Interviewer: Our target is an acyl-CoA synthetase from Vibrio, or possibly one domain of it. Its surface poses a chemical problem: greasy side chains lie among charged and polar ones, and a partner must cover the former without stranding the latter away from water.

The target sequence is: MKALITILCMFFAFTATAGERMVQNNKKLYSDTFASKEEAINAGFNMYDSLASANDNQLRWKLNPTGQSVVGHSMNVESAQVRVEEVPVSRGTVEYRAIVDVDFNYRVNEDGR

The starting minibinder, 65 residues long, is: DEEEIKIEKKKNKKIATYKFKNGRVIIEVTPEKNKITLLIPIKYSIPKDKKERKKVREIAKKLLQ

The two are predicted to dock like this:
Amino acid sequence: MKALITILCMFFAFTATAGERMVQNNKKLYSDTFASKEEAINAGFNMYDSLASANDNQLRWKLNPTGQSVVGHSMNVESAQVRVEEVPVSRGTVEYRAIVDVDFNYRVNEDGR
Amino acid sequence: DEEEIKIEKKKNKKIATYKFKNGRVIIEVTPEKNKITLLIPIKYSIPKDKKERKKVREIAKKLLQ
Repeated sequence: MKALITILCMFFAFTATAGERMVQNNKKLYSDTFASKEEAINAGFNMYDSLASANDNQLRWKLNPTGQSVVGHSMNVESAQVRVEEVPVSRGTVEYRAIVDVDFNYRVNEDGR
Repeated sequence: DEEEIKIEKKKNKKIATYKFKNGRVIIEVTPEKNKITLLIPIKYSIPKDKKERKKVREIAKKLLQ
């Protein structure tokens, strides 16, 4: 019983990789500026929530792996870093914005066309 | 259901591991740099449930203090 199940599972594993490779990439997403750091942190978390709730198509739009033939449903977020920076928006006025630095991976088809 | 939160303090950062039903996320905060890093282990996905995401935000804010 166990041996039959194990053998069957092993034989399906080797057919998935021909012509595909994994790519790791990074993208920075920027929020609008805000008067306070708390508002900017909240904006950063709202951007993170958008990534977390995104389906495959929405992830492709947000992360935009341009110039590549991305395999469907292969987008994965590895990490998201939310940080806040000061931005001079006019003379004598400083505001804050969030930067969401996203590390992600996906698979691409490499047929050479 | 079986939510677990473990907190670890180091010299320049605080680390929380939030385990939820279908995954976990590591929340690392470096307050001096106004930086929050969310690490998602390869076998898990970003918490998709609204309550889980809200909990991540609450933990991060607590660690910033």

Designer: The structures are predictions, and every verdict on binding is computed from them rather than measured. Each step changes the incumbent, the best binder so far. The starting design has no reliable pose, so we can't say what its residues touch.

Interviewer: Do you expect Ile36Glu and Leu38Gly in the binder's fourth strand, with Val56Glu in its helix, to push affinity up or down?

Designer: Down, in the prediction, and there is still no reliable pose. Removing three hydrophobic side chains could cost packing, but no contacts can confirm that.

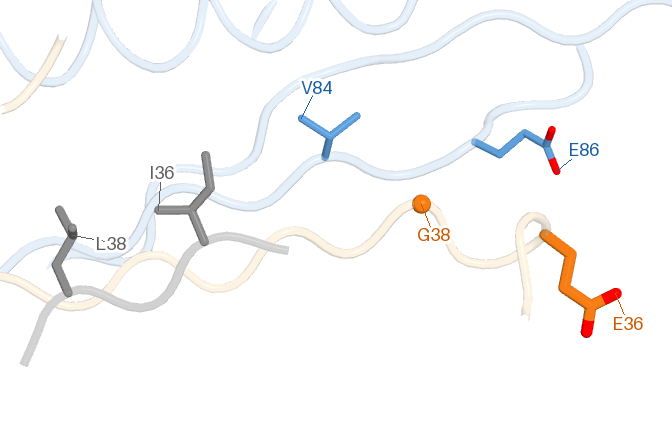
Ile36Glu and Leu38Gly near target Val84 and Glu86, with old side chains gray, new ones orange and target residues blue. Each close-up shows one of several predicted models, with close polar atoms joined by dashes; the text counts only contacts that most of the models share.

Interviewer: What do Ile36Thr and Leu39Asp in that strand, plus Arg53Lys and Leu64Phe in the helix, do to predicted affinity?

Designer: They lower it, and the pose remains uncertain. The strand becomes more polar, but I can't single out a cause.

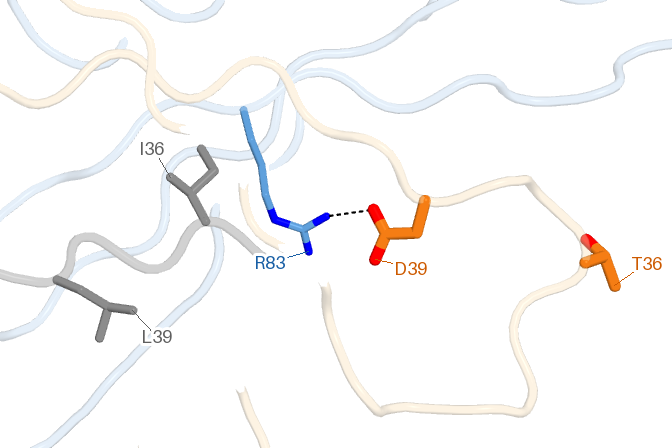
Ile36Thr and Leu39Asp near target Arg83.

Interviewer: Hypothetically, would Ile36Val, again with Arg53Lys and Leu64Phe, make binding worse or better?

Designer: Worse, as modelled. These changes largely preserve each residue's chemistry, and without a trustworthy pose the decline goes unexplained.

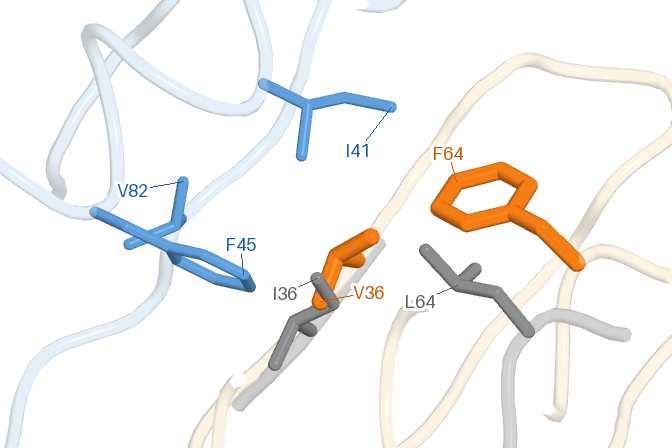
Ile36Val and Leu64Phe near target Ile41, Phe45 and Val82.

Interviewer: I'd welcome your opinion on Asn34Met, early in the same strand. Up or down?

Designer: Predicted affinity goes down. A greasy side chain here doesn't settle the pose, and the starting design remains the incumbent.

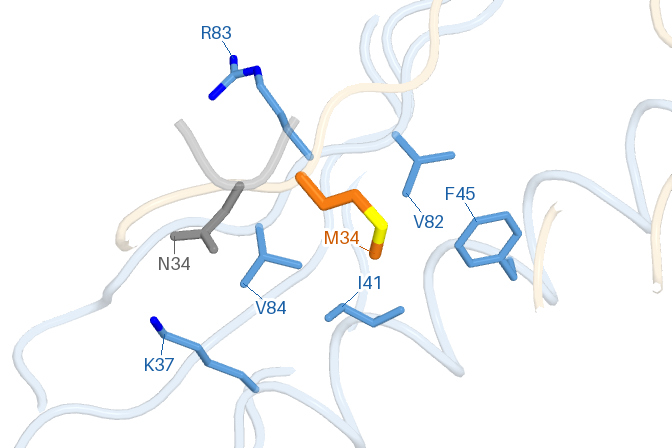
Asn34Met near target Lys37, Ile41 and Val84.

Interviewer: What does Ile46Met, in the loop between that strand and the helix, do to affinity?

Designer: It raises predicted affinity greatly and gives us a new incumbent. A credible pose appears, with Met46 nestled against target Tyr48, Leu51, Ala52 and Val77. Methionine is unbranched and flexible, so it probably fits this hydrophobic patch where branched isoleucine cannot.

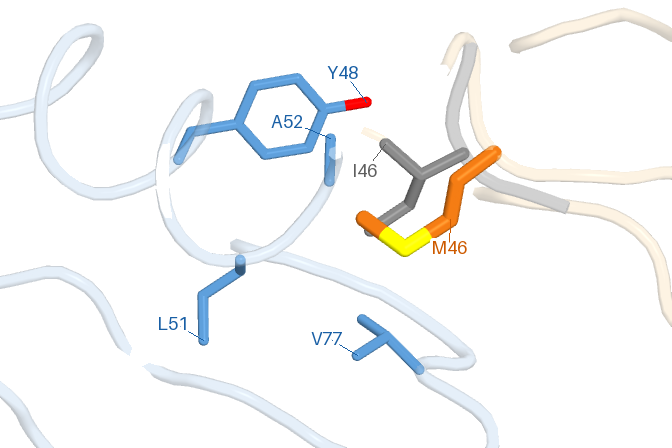
Ile46Met with target Tyr48, Leu51, Ala52 and Val77.

Interviewer: In the binder's helix, Arg53 touches target Ala52 and forms a salt bridge with Asp49. Ala60 rests on target Phe45, and Leu64 on target Ile41. Would Arg53Lys, Ala60Leu and Leu64Gly make binding worse or better?

Designer: Much worse, by the prediction, and the pose becomes unreliable. Leucine may crowd target Phe45, glycine may weaken the helix, and lysine keeps the charge but lacks arginine's broad hydrogen-bonding tip. Any could contribute.

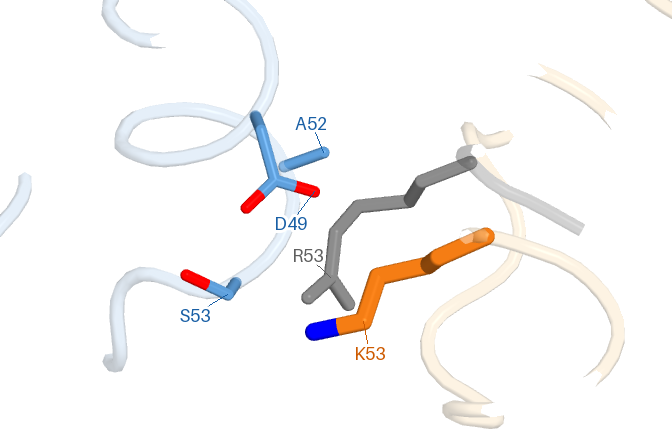
Arg53Lys with target Asp49, Ala52 and Ser53.

Interviewer: Binder Lys35 lies against target Gln81 and Arg83, Met46 occupies its patch, and Ala60 meets target Phe45. Do Lys35Asn, Met46Trp and Ala60Phe push affinity up or down?

Designer: Far down in the model, with no dependable pose. Two large rings may overfill spaces that suit smaller side chains, though neither is tested alone.

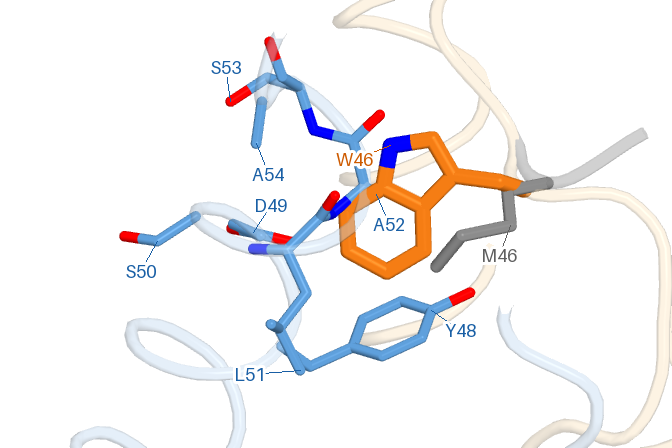
Met46Trp with target Tyr48, Leu51 and Ala52.

Interviewer: Next come Lys19Thr, Asn34Glu, Lys35Ile and Arg53Gln. Lys19, in the second strand, makes no lasting target contact. Asn34 touches target Lys37 and Val84, pairing backbones with the latter. Lys35 and Arg53 sit as before. What happens to affinity?

Designer: The predicted gain is large, and all four carry forward. Glu34 forms a salt bridge with target Lys37, giving up the Val84 contacts. Ile35 lies on target Gln81, while Thr19 still makes no steady contact. Gln53 loses the salt bridge but touches target Asp49 and hydrogen-bonds to target Ser53.

Elsewhere, binder Leu39 gains contact with target Ser79, Arg57 loses a hydrogen bond to target Phe45's backbone, and Leu64 leaves target Ile41. The new charge pair plausibly helps, as might removing a lysine beside target Arg83, but the credit is shared.

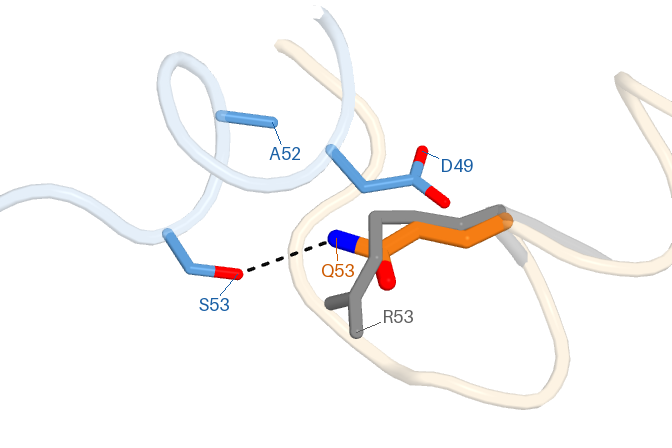
Arg53Gln with target Asp49, Ala52 and Ser53.

Interviewer: The binder's loop residue Pro47 leans on target Tyr48. Hypothetically, would Pro47Lys make binding worse or better?

Designer: Far worse, as computed, leaving the pose in doubt. Proline restricts the backbone, so it may hold the loop in a shape that presents Met46 to the target.

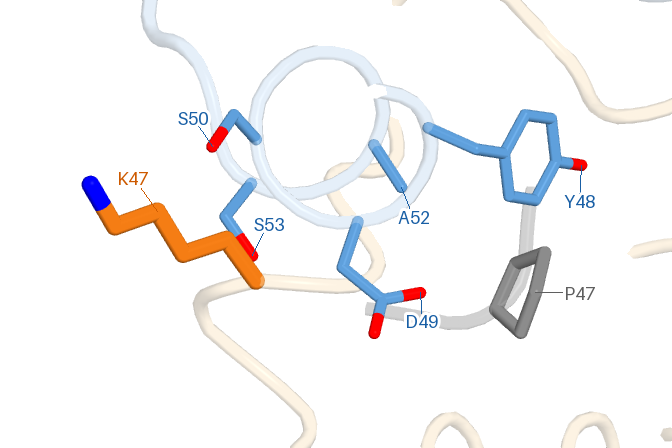
Pro47Lys with target Tyr48, Asp49 and Ala52.

Interviewer: Binder Leu39 touches target Ser79, Ile40 pairs backbones with target Glu78, and Gln53 meets target Asp49 and Ser53. Your opinion on Leu39His, Ile40His and Gln53Arg: up or down?

Designer: Up, in the prediction, making this the incumbent. His40 keeps the backbone pairing, sits against target Tyr48, and hydrogen-bonds to both that tyrosine and target Val77's backbone. His39 only grazes target Glu78 and Ser79. Arg53 regains target Ala52 and the Asp49 salt bridge. Binder Thr37 also picks up target Gln81, and Pro47 target Ala52. I suspect the added polar bonds help, though no change is isolated.

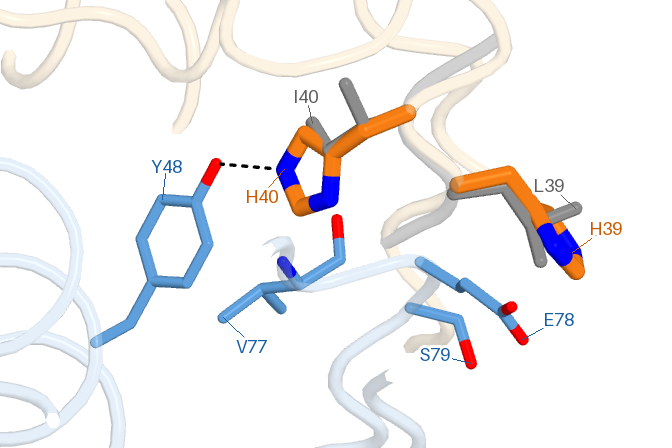
Ile40His and Leu39His with target Tyr48, Val77, Glu78 and Ser79.

Interviewer: Binder Ile36 contacts target Phe45 and pairs backbones with target Val82. Lys43 touches target Asn76, Pro47 sits as just described, and Lys61 hydrogen-bonds to target Asn42. What do Ile36Leu, Lys43Phe, Pro47Phe and Lys61Gln do to affinity?

Designer: They lower it sharply in the model, and no credible pose remains. Losing the proline could suffice, although leucine also favors strands less than isoleucine does.

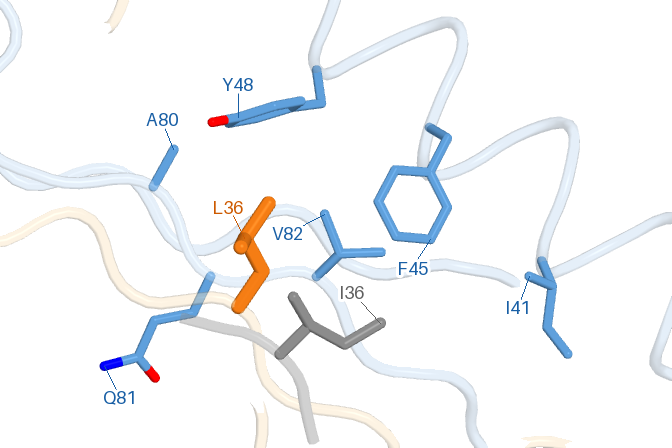
Ile36Leu with target Ile41, Phe45 and Val82.

Interviewer: Binder Leu38 rests on target Tyr48 and pairs backbones with target Ala80. Would Leu38Gly, with Ile36Met, Lys43Met and Lys61Pro at the contacts we just covered, be worse or better?

Designer: Predicted binding is much worse, and the binder docks differently. Met36 and Gly38 have no stable target contacts, Met43 lands on target Arg83, and Pro61 on target Glu38. Glycine may loosen the pairing strand, while proline may distort the helix.

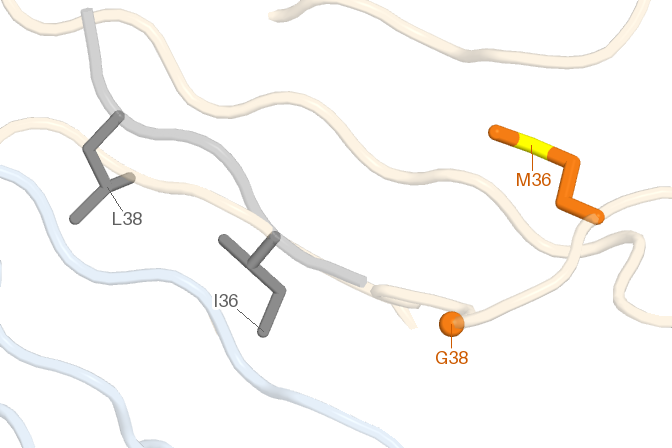
Leu38Gly and Ile36Met, with the old binder laid onto the new pose.

Interviewer: Binder Glu34 has its salt bridge to target Lys37. Does Glu34Ile push affinity up or down?

Designer: Steeply down, as predicted. Ile34 finds target Ile41 and Val84, and binder Leu64 returns to Ile41, but the pose shifts. Thr37 stops packing against target Gln81, Leu38 loses its backbone bond to target Ala80, and His40 its hydrogen bond to target Tyr48. The salt bridge probably helps align the strand, and greasy contacts don't make up for it.

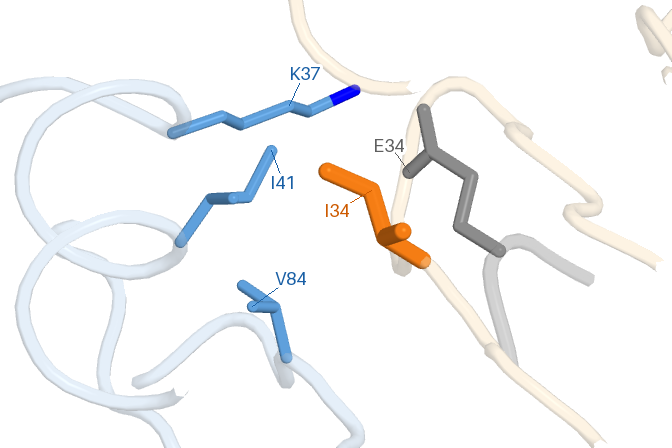
Glu34Ile with target Lys37, Ile41 and Val84.

Interviewer: Binder Arg57 lies on target Phe45, hydrogen-bonds to Asn46 and forms a salt bridge with Asp49. Ile35 still touches target Gln81, Leu38 target Tyr48, and Met46 its patch. What do Ile35Tyr, Leu38Ala, Met46Phe and Arg57Phe do?

Designer: They greatly reduce computed affinity, and the pose is no longer trustworthy. Phenylalanine cannot supply arginine's polar bonds and may fit poorly at position 46, while alanine offers less packing. I can't separate those effects.

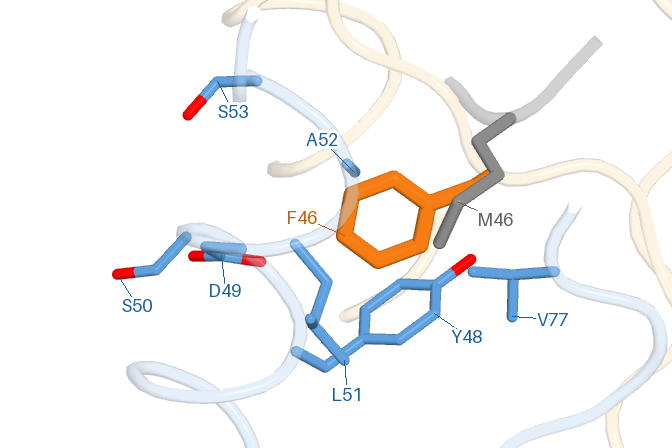
Met46Phe with target Tyr48, Leu51, Ala52 and Val77.

Interviewer: Binder Leu38 and Pro47 both touch target Tyr48, while His39 skims target Glu78 and Ser79, and Lys48 brushes target Ala52. Would Leu38Gln, His39Met, Pro47Gly and Lys48Leu make binding worse or better?

Designer: Far worse, by the prediction, with no reliable pose. I suspect the more polar residue at 38 and the floppier loop, since the other two positions had little contact to lose.

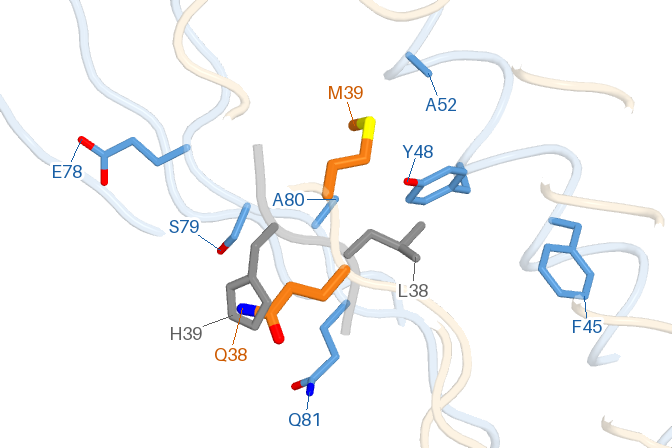
Leu38Gln and His39Met with target Tyr48, Glu78, Ser79 and Ala80.

Interviewer: Along the binder's strand, Ile35 meets target Gln81, His39 makes only glancing contact, and Leu38 and His40 engage target Tyr48. Do Ile35Lys, Leu38Phe, His39Asn and His40Phe send affinity up or down?

Designer: A long way down in the model, and the pose is uncertain. Phenylalanine cannot make histidine's side-chain hydrogen bonds, and two bulky rings may crowd the target's tyrosine.

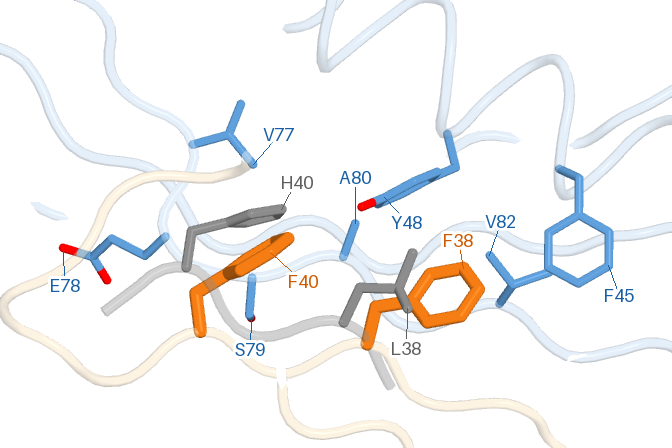
His40Phe and Leu38Phe with target Phe45, Tyr48 and Val77.

Interviewer: Binder Tyr44 lies along target Ser74, Met75 and Asn76, hydrogen-bonding to the first and last. His40, Ala60 and Lys61 still meet target Tyr48, Phe45 and Asn42, respectively. What do His40Tyr, Tyr44Leu, Ala60Leu and Lys61Phe do to affinity?

Designer: Predicted affinity falls heavily, and no convincing pose survives. Leu44 and Phe61 lack hydrogen-bonding side chains, while Tyr40 and Leu60 may be too large. The cause could lie with any of them.

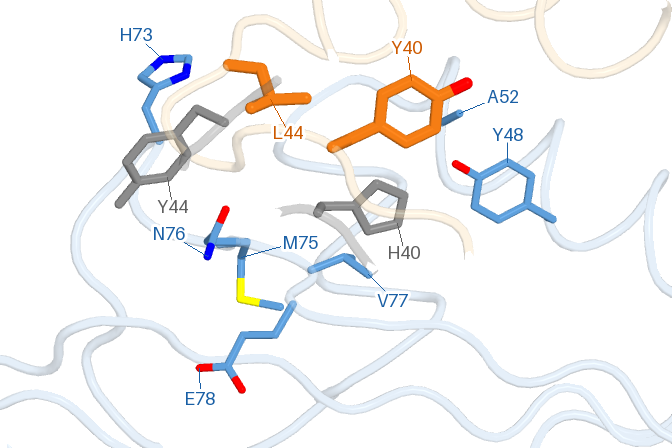
His40Tyr and Tyr44Leu with target Tyr48, Met75, Asn76 and Val77.

Interviewer: Binder Pro47 sits against target Tyr48 and Ala52. Hypothetically, would Pro47Asp make binding worse or better?

Designer: Much worse, as modelled, without a dependable pose. Lysine and aspartate each do badly alone, and phenylalanine and glycine do badly in combinations. That points to proline's shape and rigidity more than to the replacement's charge.

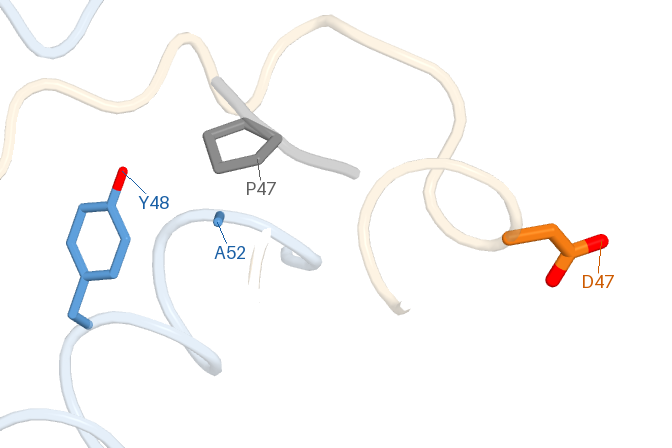
Pro47Asp with target Tyr48 and Ala52.

Interviewer: Which design comes out best overall?

Designer: The incumbent from step ten, with Lys19Thr, Asn34Glu, Lys35Ile, Leu39His, Ile40His and Ile46Met, and Arg53 restored. Its interface is confidently modelled, and its predicted binding is far better than the start's.

Its sequence is: DEEEIKIEKKKNKKIATYTFKNGRVIIEVTPEKEIITLHHPIKYSMPKDKKERKKVREIAKKLLQ

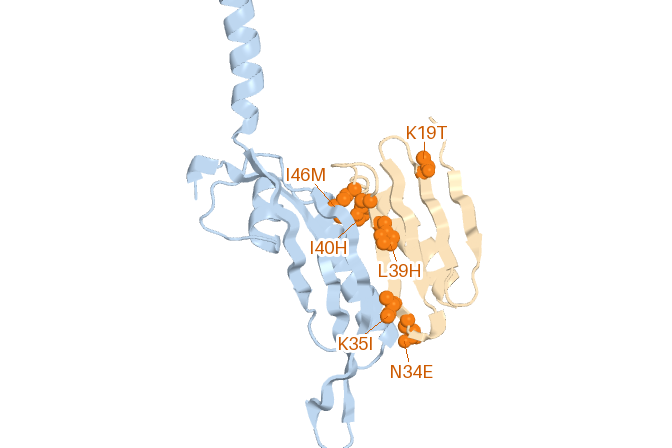
The whole final complex, with the target pale blue, the binder pale orange and side chains that differ from the start as orange spheres.

Interviewer: So what does this target want from a binder?

Designer: The predictions favor a strand whose Ile36, Leu38 and His40 pair backbones with target Val82, Ala80 and Glu78. Their side chains offer hydrophobic packing against target Phe45 and Tyr48, plus histidine's hydrogen bonds. In the following loop, Tyr44 lies along target Ser74 to Asn76. On the binder's helix, Arg53 and Arg57 meet target Asp49, small Ala60 faces target Phe45, and Lys61 reaches target Asn42.

Single changes give the firmest evidence, all at binder positions: an acid at 34 for target Lys37, flexible methionine at 46 for the hydrophobic patch, and proline at 47. The predictions argue against a greasy residue at 34 or a charged one at 47. More tentatively, since those changes come in groups, they disfavor glycine in the pairing strand and bulkier side chains at 40, 46 and 60.